# Nanobody swaps against a DUF4258 domain-containing protein

The target is a bacterial DUF4258 domain-containing protein.

Target sequence: MRRPPKTPNLLSKVGHCLDQGRYLDTRHASLRQRQRWISRIEVLYVLRNGFHEQRKDKFDMAFKSWNYAVRGKTIDKRDLRIIVSFDENNMLIITAIELS

Starting nanobody, numbered sequentially along the chain: QVQLQESGGGLVQAGGSLRLSCAASGRTLSDLEMGWYRQAPGKEREFVATIYWNSYARYADSVKGRFTISRDNAKNTVYLQMNSLKPEDTAVYYCAAVVTYGTDKKLSDPDGVDYWGQGTQVTVSS

The two are predicted to dock like this:
Amino acid sequence: MRRPPKTPNLLSKVGHCLDQGRYLDTRHASLRQRQRWISRIEVLYVLRNGFHEQRKDKFDMAFKSWNYAVRGKTIDKRDLRIIVSFDENNMLIITAIELS
Amino acid sequence: QVQLQESGGGLVQAGGSLRLSCAASGRTLSDLEMGWYRQAPGKEREFVATIYWNSYARYADSVKGRFTISRDNAKNTVYLQMNSLKPEDTAVYYCAAVVTYGTDKKLSDPDGVDYWGQGTQVTVSS
Repeated sequence: MRRPPKTPNLLSKVGHCLDQGRYLDTRHASLRQRQRWISRIEVLYVLRNGFHEQRKDKFDMAFKSWNYAVRGKTIDKRDLRIIVSFDENNMLIITAIELS
Repeated sequence: QVQLQESGGGLVQAGGSLRLSCAASGRTLSDLEMGWYRQAPGKEREFVATIYWNSYARYADSVKGRFTISRDNAKNTVYLQMNSLKPEDTAVYYCAAVVTYGTDKKLSDPDGVDYWGQGTQVTVSS
């Protein structure tokens, strides 16, 4: 009973946030190291074209809210998992992970 | 090496306000996710608030609407403005920092925190 339900139809909610510019990239401020650099363009592409990887969703106890995984490939075939969360007004891009 | 120095704690009556400061040295704030935890006697450290590089802030439910985190990059300092204080806010408040560049770590996971301050006591009397 302590956990709110997950959002239904995650990909529709993601798409609406993107269309209205209601998203914030919280990942980092610097490009000093490129080992795991994933551009904003690549993140947005996967968010629009990927799928909800439901098994990778995680509840964040500090915020009492769900983090959701959207997975897909970039145009250059990088396999990415994007972790998003939502506050009252915005989608937050929490992290981006390149797989394999 | 990053060092974090808290200040601004003290004794205040319920309903009052305090402003905590955390000065960072060794790295600029643009490389850090910064925030605050607190620990009441006999309890584990509890997440309070975080601020990201773009100044977007997030809060624990127990303080939302009463506390405001902010940053001043020129002074390399993060602030926690605490309003409408309650006796249950009594705790040692710890500044925390995570080097998030090139990692998946986040401040909301205490096991991922890279640097802790020494703490500053806040006591709210009824």

None of these binders was made or assayed, and all structures and outcomes are computed predictions.

## Design 1

Binder residues L29 in CDR1 and T100 in CDR3 make no lasting contact with the target. What do L29I and T100V do?

Prediction: Predicted binding is essentially unchanged, and the starting nanobody remains the parent. I29 stays uninvolved, while V100 rests against target H28 and binder W53 loses its hydrogen bond to the backbone of target D25. The gain and loss may cancel.

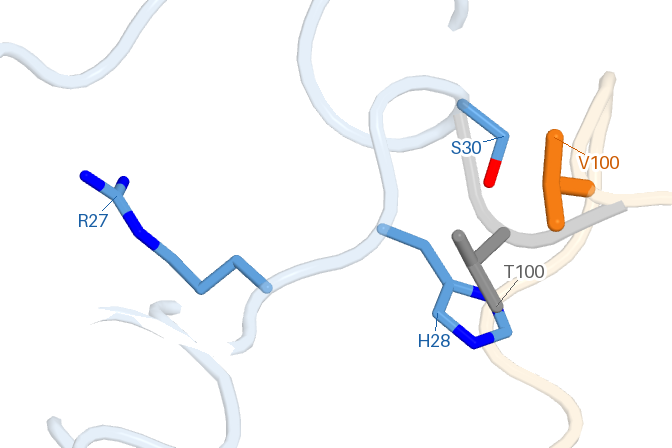
T100V near target R27, H28 and S30, with the old side chain gray, the new one orange and target residues blue. Here and below, any dashes link polar atoms that lie close in one sampled model; only those that persist from model to model count as bonds in the text.

## Design 2

In CDR2, Y52 lies against target T26, while Y56 covers target L24 and L92 and hydrogen-bonds to target D87. How do Y52A and Y56R fare?

Prediction: Predicted binding is far weaker, so the parent stays. The binder cannot be placed reliably, leaving its new contacts unknown. Alanine removes one ring and arginine brings charge to a pair of leucines, so either could disrupt packing.

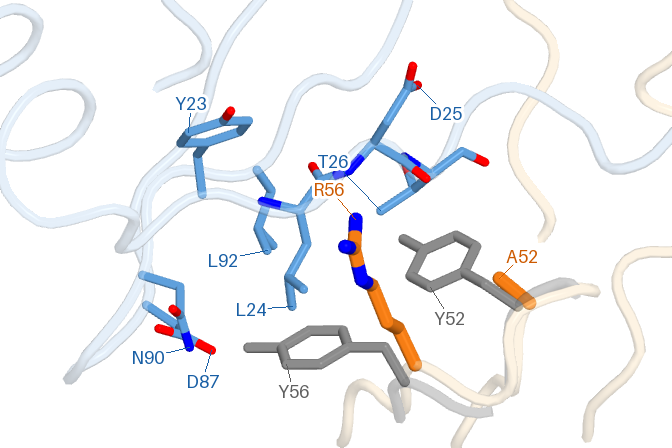
Y52A and Y56R overlaid on the parent's pose, near target L24, T26, D87 and L92.

## Design 3

In CDR3, K106 grazes target D60, while S108 hydrogen-bonds to that aspartate and contacts target F63. What follows from K106D and S108I?

Prediction: The design underperforms badly in silico and is dropped. No dependable binding geometry emerges. Isoleucine cannot supply serine's hydroxyl, and D106 would bring a like charge toward target D60, so both swaps are plausible causes.

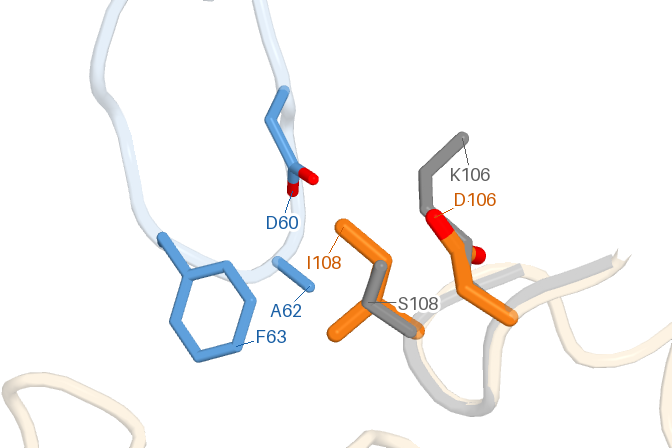
K106D and S108I overlaid on the parent's pose, near target D60, A62 and F63.

## Design 4

W53 in CDR2 hydrogen-bonds to the target's D25 backbone and lies across its T26, H28 and A29. Binder Y56 engages target L24, L92 and D87. What is the effect of W53Y with Y56G?

Prediction: The predicted effect is strongly negative, and the pair is discarded. The complex is too uncertain to show contacts. Glycine removes the whole side chain at 56, a likely cost, although the two swaps are not separated here.

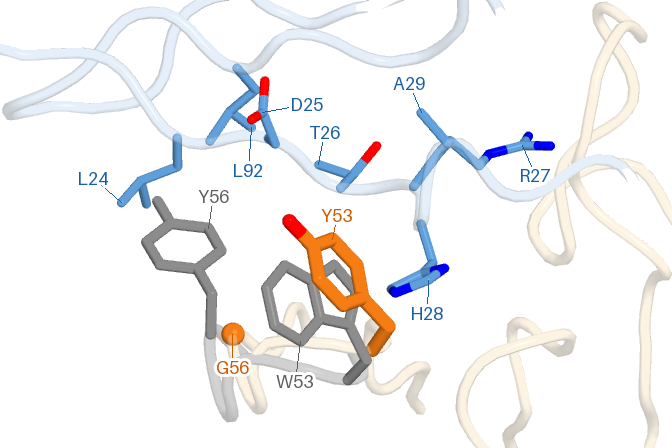
W53Y and Y56G beside target residues L24 through A29 and L92.

## Design 5

S30 in CDR1 brushes target A29, and R58 in CDR2 leans on target F63 and L92. How does the binder respond to S30N and R58P?

Prediction: The parent stands, because predicted binding is much weaker. No trustworthy placement is found. Proline lacks arginine's long aliphatic reach and may distort the backbone, though S30N could also contribute.

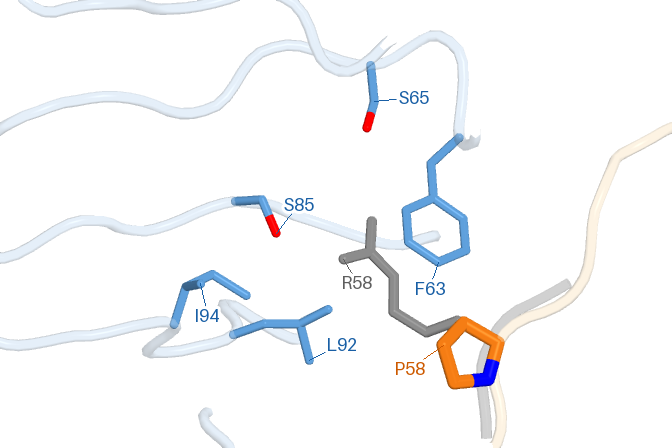
R58P with target F63, S65, S85, L92 and I94.

## Design 6

L32 in CDR1 has no stable target partner, and Y101 in CDR3 sits against target L31. What happens with L32Y and Y101D?

Prediction: Predicted binding is far stronger, and this design becomes the parent. Y32 contacts target H28 and S30, hydrogen-bonding to the serine. D101 still meets target L31 and adds a salt bridge to target R34, while binder W53 leaves target H28. Either new polar interaction could underlie the gain.

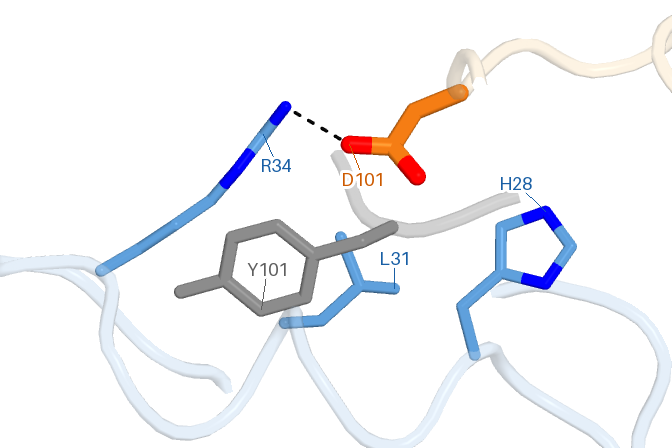
Y101D near target H28, L31 and R34, with the earlier binder overlaid on this design's pose.

## Design 7

Y59 in CDR2 only skims target F63, while binder D101 contacts target L31 and pairs with target R34. How do Y59I and D101E compare?

Prediction: They underperform by a wide margin in silico, and neither is kept. I59 still skims target F63, and E101 retains the contacts of D101 while adding packing on target R34. Binder W53 replaces Y32 against target H28. These small shifts do not explain so large a drop.

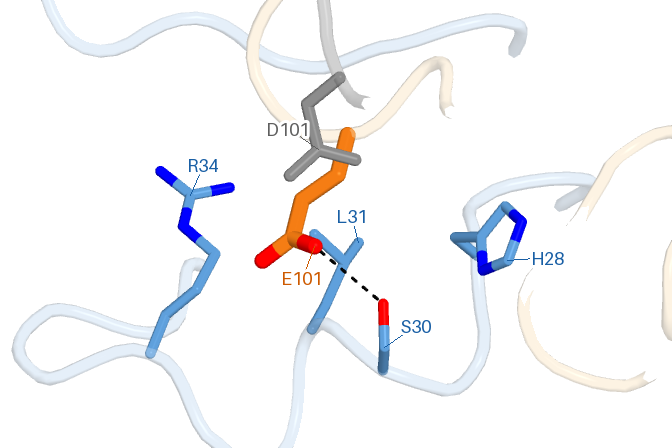
D101E with target H28, S30, L31 and R34.

## Design 8

N54 in CDR2 lightly touches target L24 and D25, and D104 in CDR3 grazes target K58. What comes of N54P and D104F?

Prediction: The predicted effect is large and negative, leaving the parent in place. F104 settles against target I83, T95 and I97, but P54 has no lasting contact. Binder W53 loses target A29 and a hydrogen bond to the target's R27 backbone, and takes over from binder Y32 at target H28. Rearrangement of CDR2 may outweigh the added hydrophobic contact.

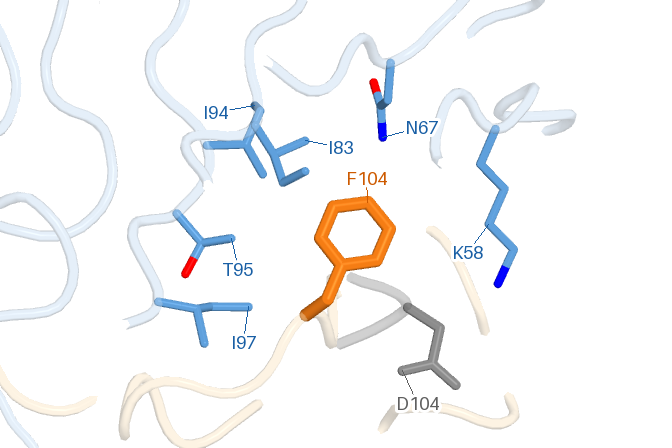
D104F near target K58, I83, T95 and I97, with the earlier binder overlaid on this design's pose.

## Design 9

Binder R58 rests on target F63 and L92, and binder D101 engages target L31 and R34. What do R58F and D101E do together?

Prediction: Predicted binding is much weaker, and the design is set aside. Its position on the target is unresolved. A rigid ring may not fit where flexible arginine does, but D101E is also present in design 7 and may share the cost.

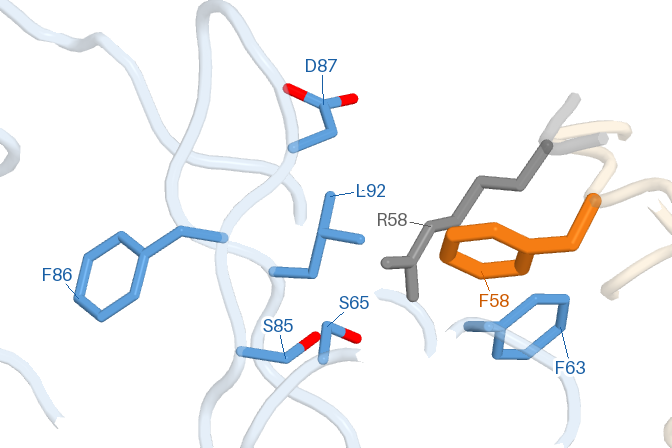
R58F with target F63, S65, S85, D87 and L92.

## Design 10

Binder W53 hydrogen-bonds to the target backbone at D25 and R27 and contacts target T26 and A29. G112 in CDR3 has no regular contact. How do W53Y and G112D fare?

Prediction: The design outperforms the parent in silico and replaces it. Y53 lies along target T26, R27 and H28, with a backbone-to-backbone hydrogen bond to T26. Binder S30 and D31 gain hydrogen bonds to target H28 as binder Y32 loses its packing there, and binder N54 meets target T26. D112 finds no steady partner here. The smaller ring may let the loops seat better, though G112D cannot be discounted.

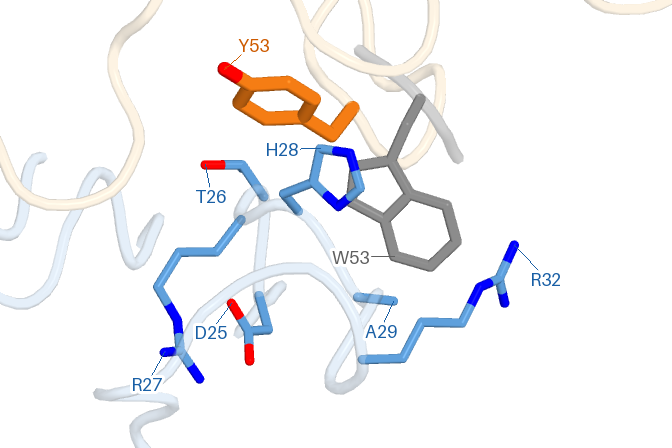
W53Y beside target D25, T26, R27, H28 and A29.

## Design 11

D31 in CDR1 hydrogen-bonds to target H28. In this parent, binder D101 only brushes target H28 and T95. What is the effect of D31T and D101Y?

Prediction: The predicted effect is sharply negative, and neither swap is retained. T31 contacts target S30 and lacks the hydrogen bond, while Y101 just reaches target Q35, R36 and W37. Binder Y53 loses its backbone bond and its packing on target T26 and R27. A looser hold on this target loop probably contributes.

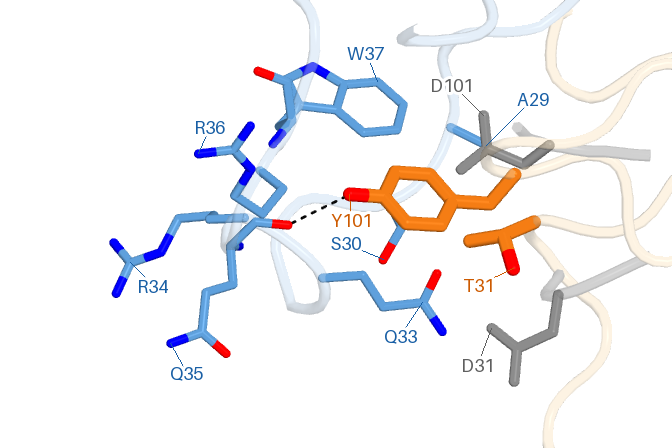
D31T and D101Y with target S30, R34, Q35, R36 and W37.

## Design 12

Binder N54 hydrogen-bonds to the target's D25 backbone and touches its T26. The backbone of T103 in CDR3 bonds to target T95. What follows from N54Y and T103Q?

Prediction: Predicted binding is weaker, so the parent is unchanged. Q103 preserves the backbone bond, but Y54 has no stable contact. Binder Y53 picks up target A29 while losing its bond to target T26, and binder S30 and D31 lose theirs to target H28. Compact asparagine seems to support a network that tyrosine cannot.

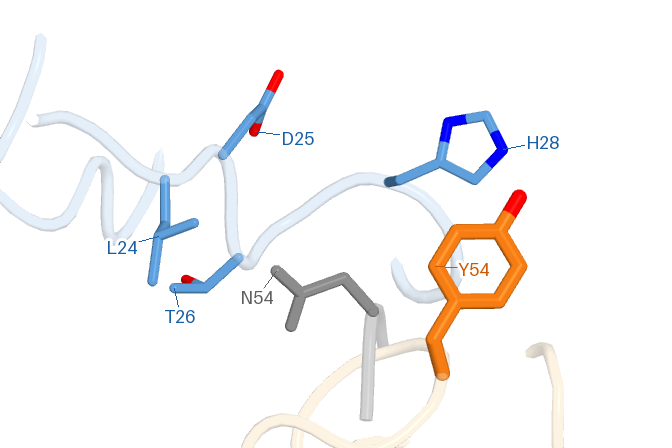
N54Y with target L24, D25, T26 and H28.

## Design 13

S55 in CDR2 makes no persistent contact. Binder K106 lies against target D60, close to the like charge of target K58. How do S55G and K106V compare?

Prediction: The predicted effect is positive, and both swaps pass into the new parent. G55 remains uninvolved, and V106 only grazes target D60, N67 and I94. Relief of repulsion between the lysines is a plausible reason, although glycine may also ease the CDR2 turn.

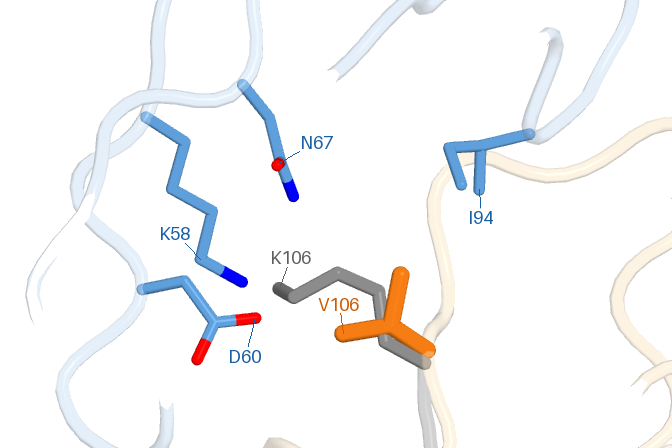
K106V with target K58, D60, N67 and I94.

## Design 14

Binder D101 now skims target L31 and T95, and binder V106 skims target D60, N67 and I94. What happens with D101E and V106S?

Prediction: The pair underperforms in silico and is not kept. E101 rests on target L31, S106 retains only a light touch on target D60, and binder Y53 loses its packing on target T26. That loss, or less nonpolar surface at 106, may account for the decline.

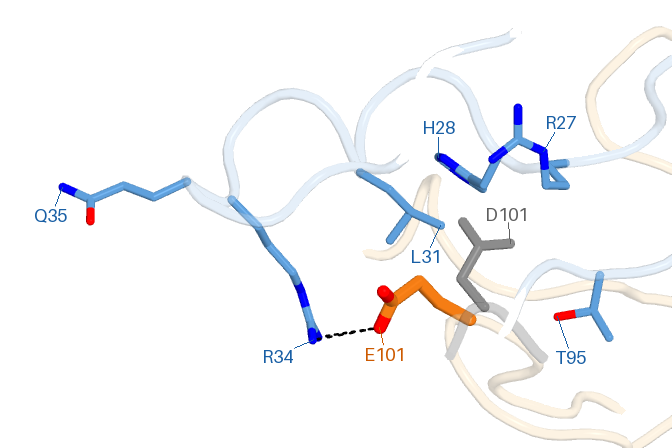
D101E with target H28, L31, R34 and T95.

## Design 15

Binder D101 and V106 start with the same glancing contacts, around target L31 and D60 respectively. What if V106S is paired with D101Y?

Prediction: Predicted binding is far weaker than for the parent, which stays. Y101 hydrogen-bonds to the target backbone at R36, W37 and I38 and lies against W37, while S106 brushes target D60. The design gains a salt bridge from binder D61 to target K64 but loses binder Y52's contact with target I94. Only position 101 differs from design 14, so tyrosine appears less suitable than glutamate here, perhaps because its new contacts shift the binder.

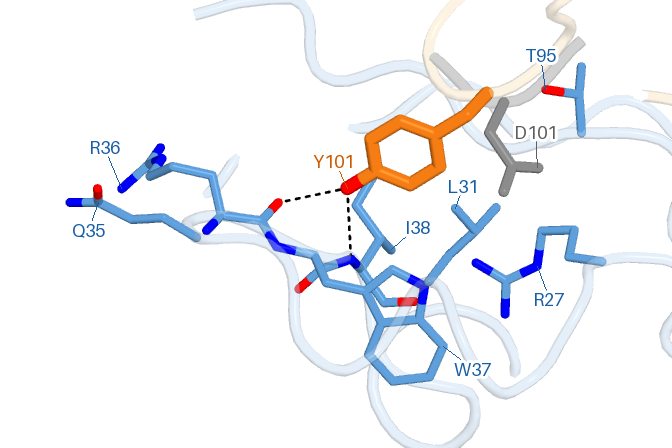
D101Y with target L31, R36, W37 and I38.

## Design 16

Binder N54 bonds to the target's D25 backbone and contacts its T26. G102 in CDR3 lightly meets target T95, A96 and I97. What do N54L and G102S do?

Prediction: The predicted effect is heavily negative, and both are dropped. L54 merely grazes target D25 and R27, as S102 does target A96 and I97. Binder D31 gains contact with target S30, but binder Y53 lets go of target T26 and binder Y52 of target I94. Leucine's inability to replace the amide's hydrogen bond may matter, as may crowding at 102.

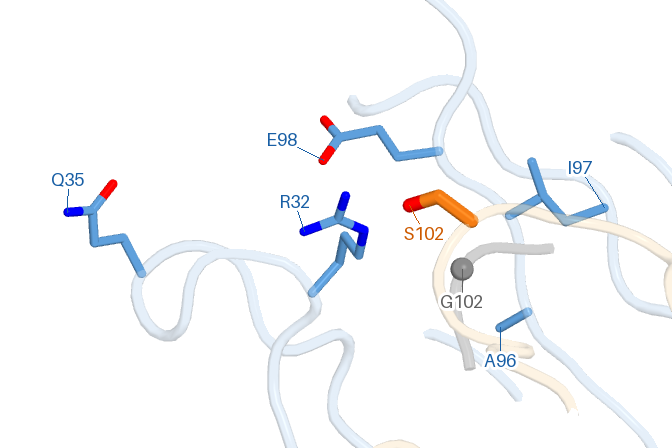
G102S with target R32, Q35, A96, I97 and E98.

## Design 17

Binder Y52 spans target T26 and I94, and binder G102 skirts target T95 through I97. How do Y52L and G102S fare?

Prediction: The design greatly underperforms in silico, and the parent is retained. No reliable complex is available to inspect. Leucine may not fill the ring's space, but G102S, shared with design 16, could also be responsible.

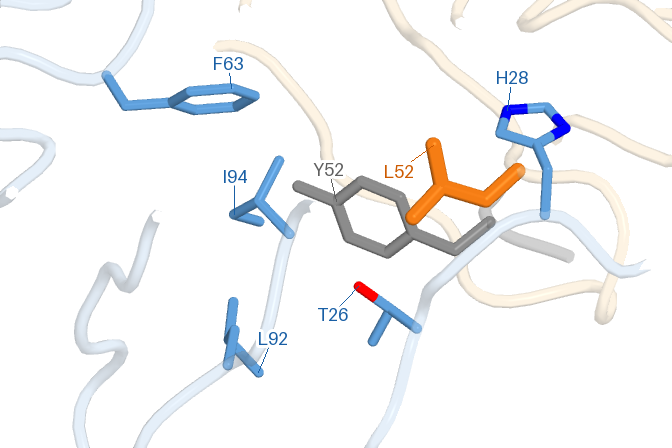
Y52L with target T26, H28, F63, L92 and I94.

## What the predictions favor

Design 13 is the best overall, with a confidently modelled interface and far stronger predicted binding than the start. It carries L32Y, W53Y, S55G, Y101D, K106V and G112D.

Final sequence: QVQLQESGGGLVQAGGSLRLSCAASGRTLSDYEMGWYRQAPGKEREFVATIYYNGYARYADSVKGRFTISRDNAKNTVYLQMNSLKPEDTAVYYCAAVVTDGTDKVLSDPDDVDYWGQGTQVTVSS

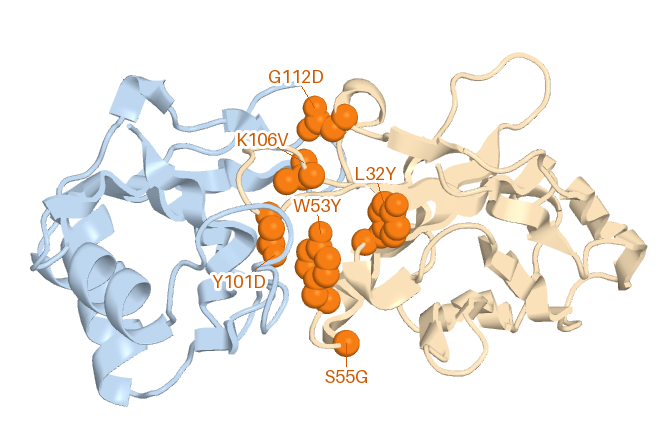
The final complex, with the target pale blue, the binder pale orange and side chains that differ from the start as orange spheres.

The predictions favor an interface centered on an aromatic CDR2. Binder Y52 covers target T26 and I94, Y53 follows the target loop from T26 to H28, and Y56 covers target L24 and L92 while bonding to target D87. A small amide at binder 54 reaches the target's D25 backbone, and the backbone of binder S30 bonds to target H28. The long side chain of binder R58 and the ring of framework F47 both meet target F63.

Around this core, the models favor small polar groups and complementary charges. Binder S108 bonds to target D60, and the backbones of binder T100 and T103 bond to target T95. Binder D109 and D112 pair with target K58, while binder K64 pairs with target E88. Neutral valine suits binder 106. Tyrosine at 32 with aspartate at 101 brings the largest predicted gain, although the salt bridge to target R34 does not persist.

Because swaps come in pairs, most single-position preferences remain inferences. With that limit, the predictions disfavor removing the binder's rings at 52 or 56, replacing N54, R58 or S108, and enlarging D101 or G102. They also disfavor new contacts that come at the expense of the hold on target D25 through H28.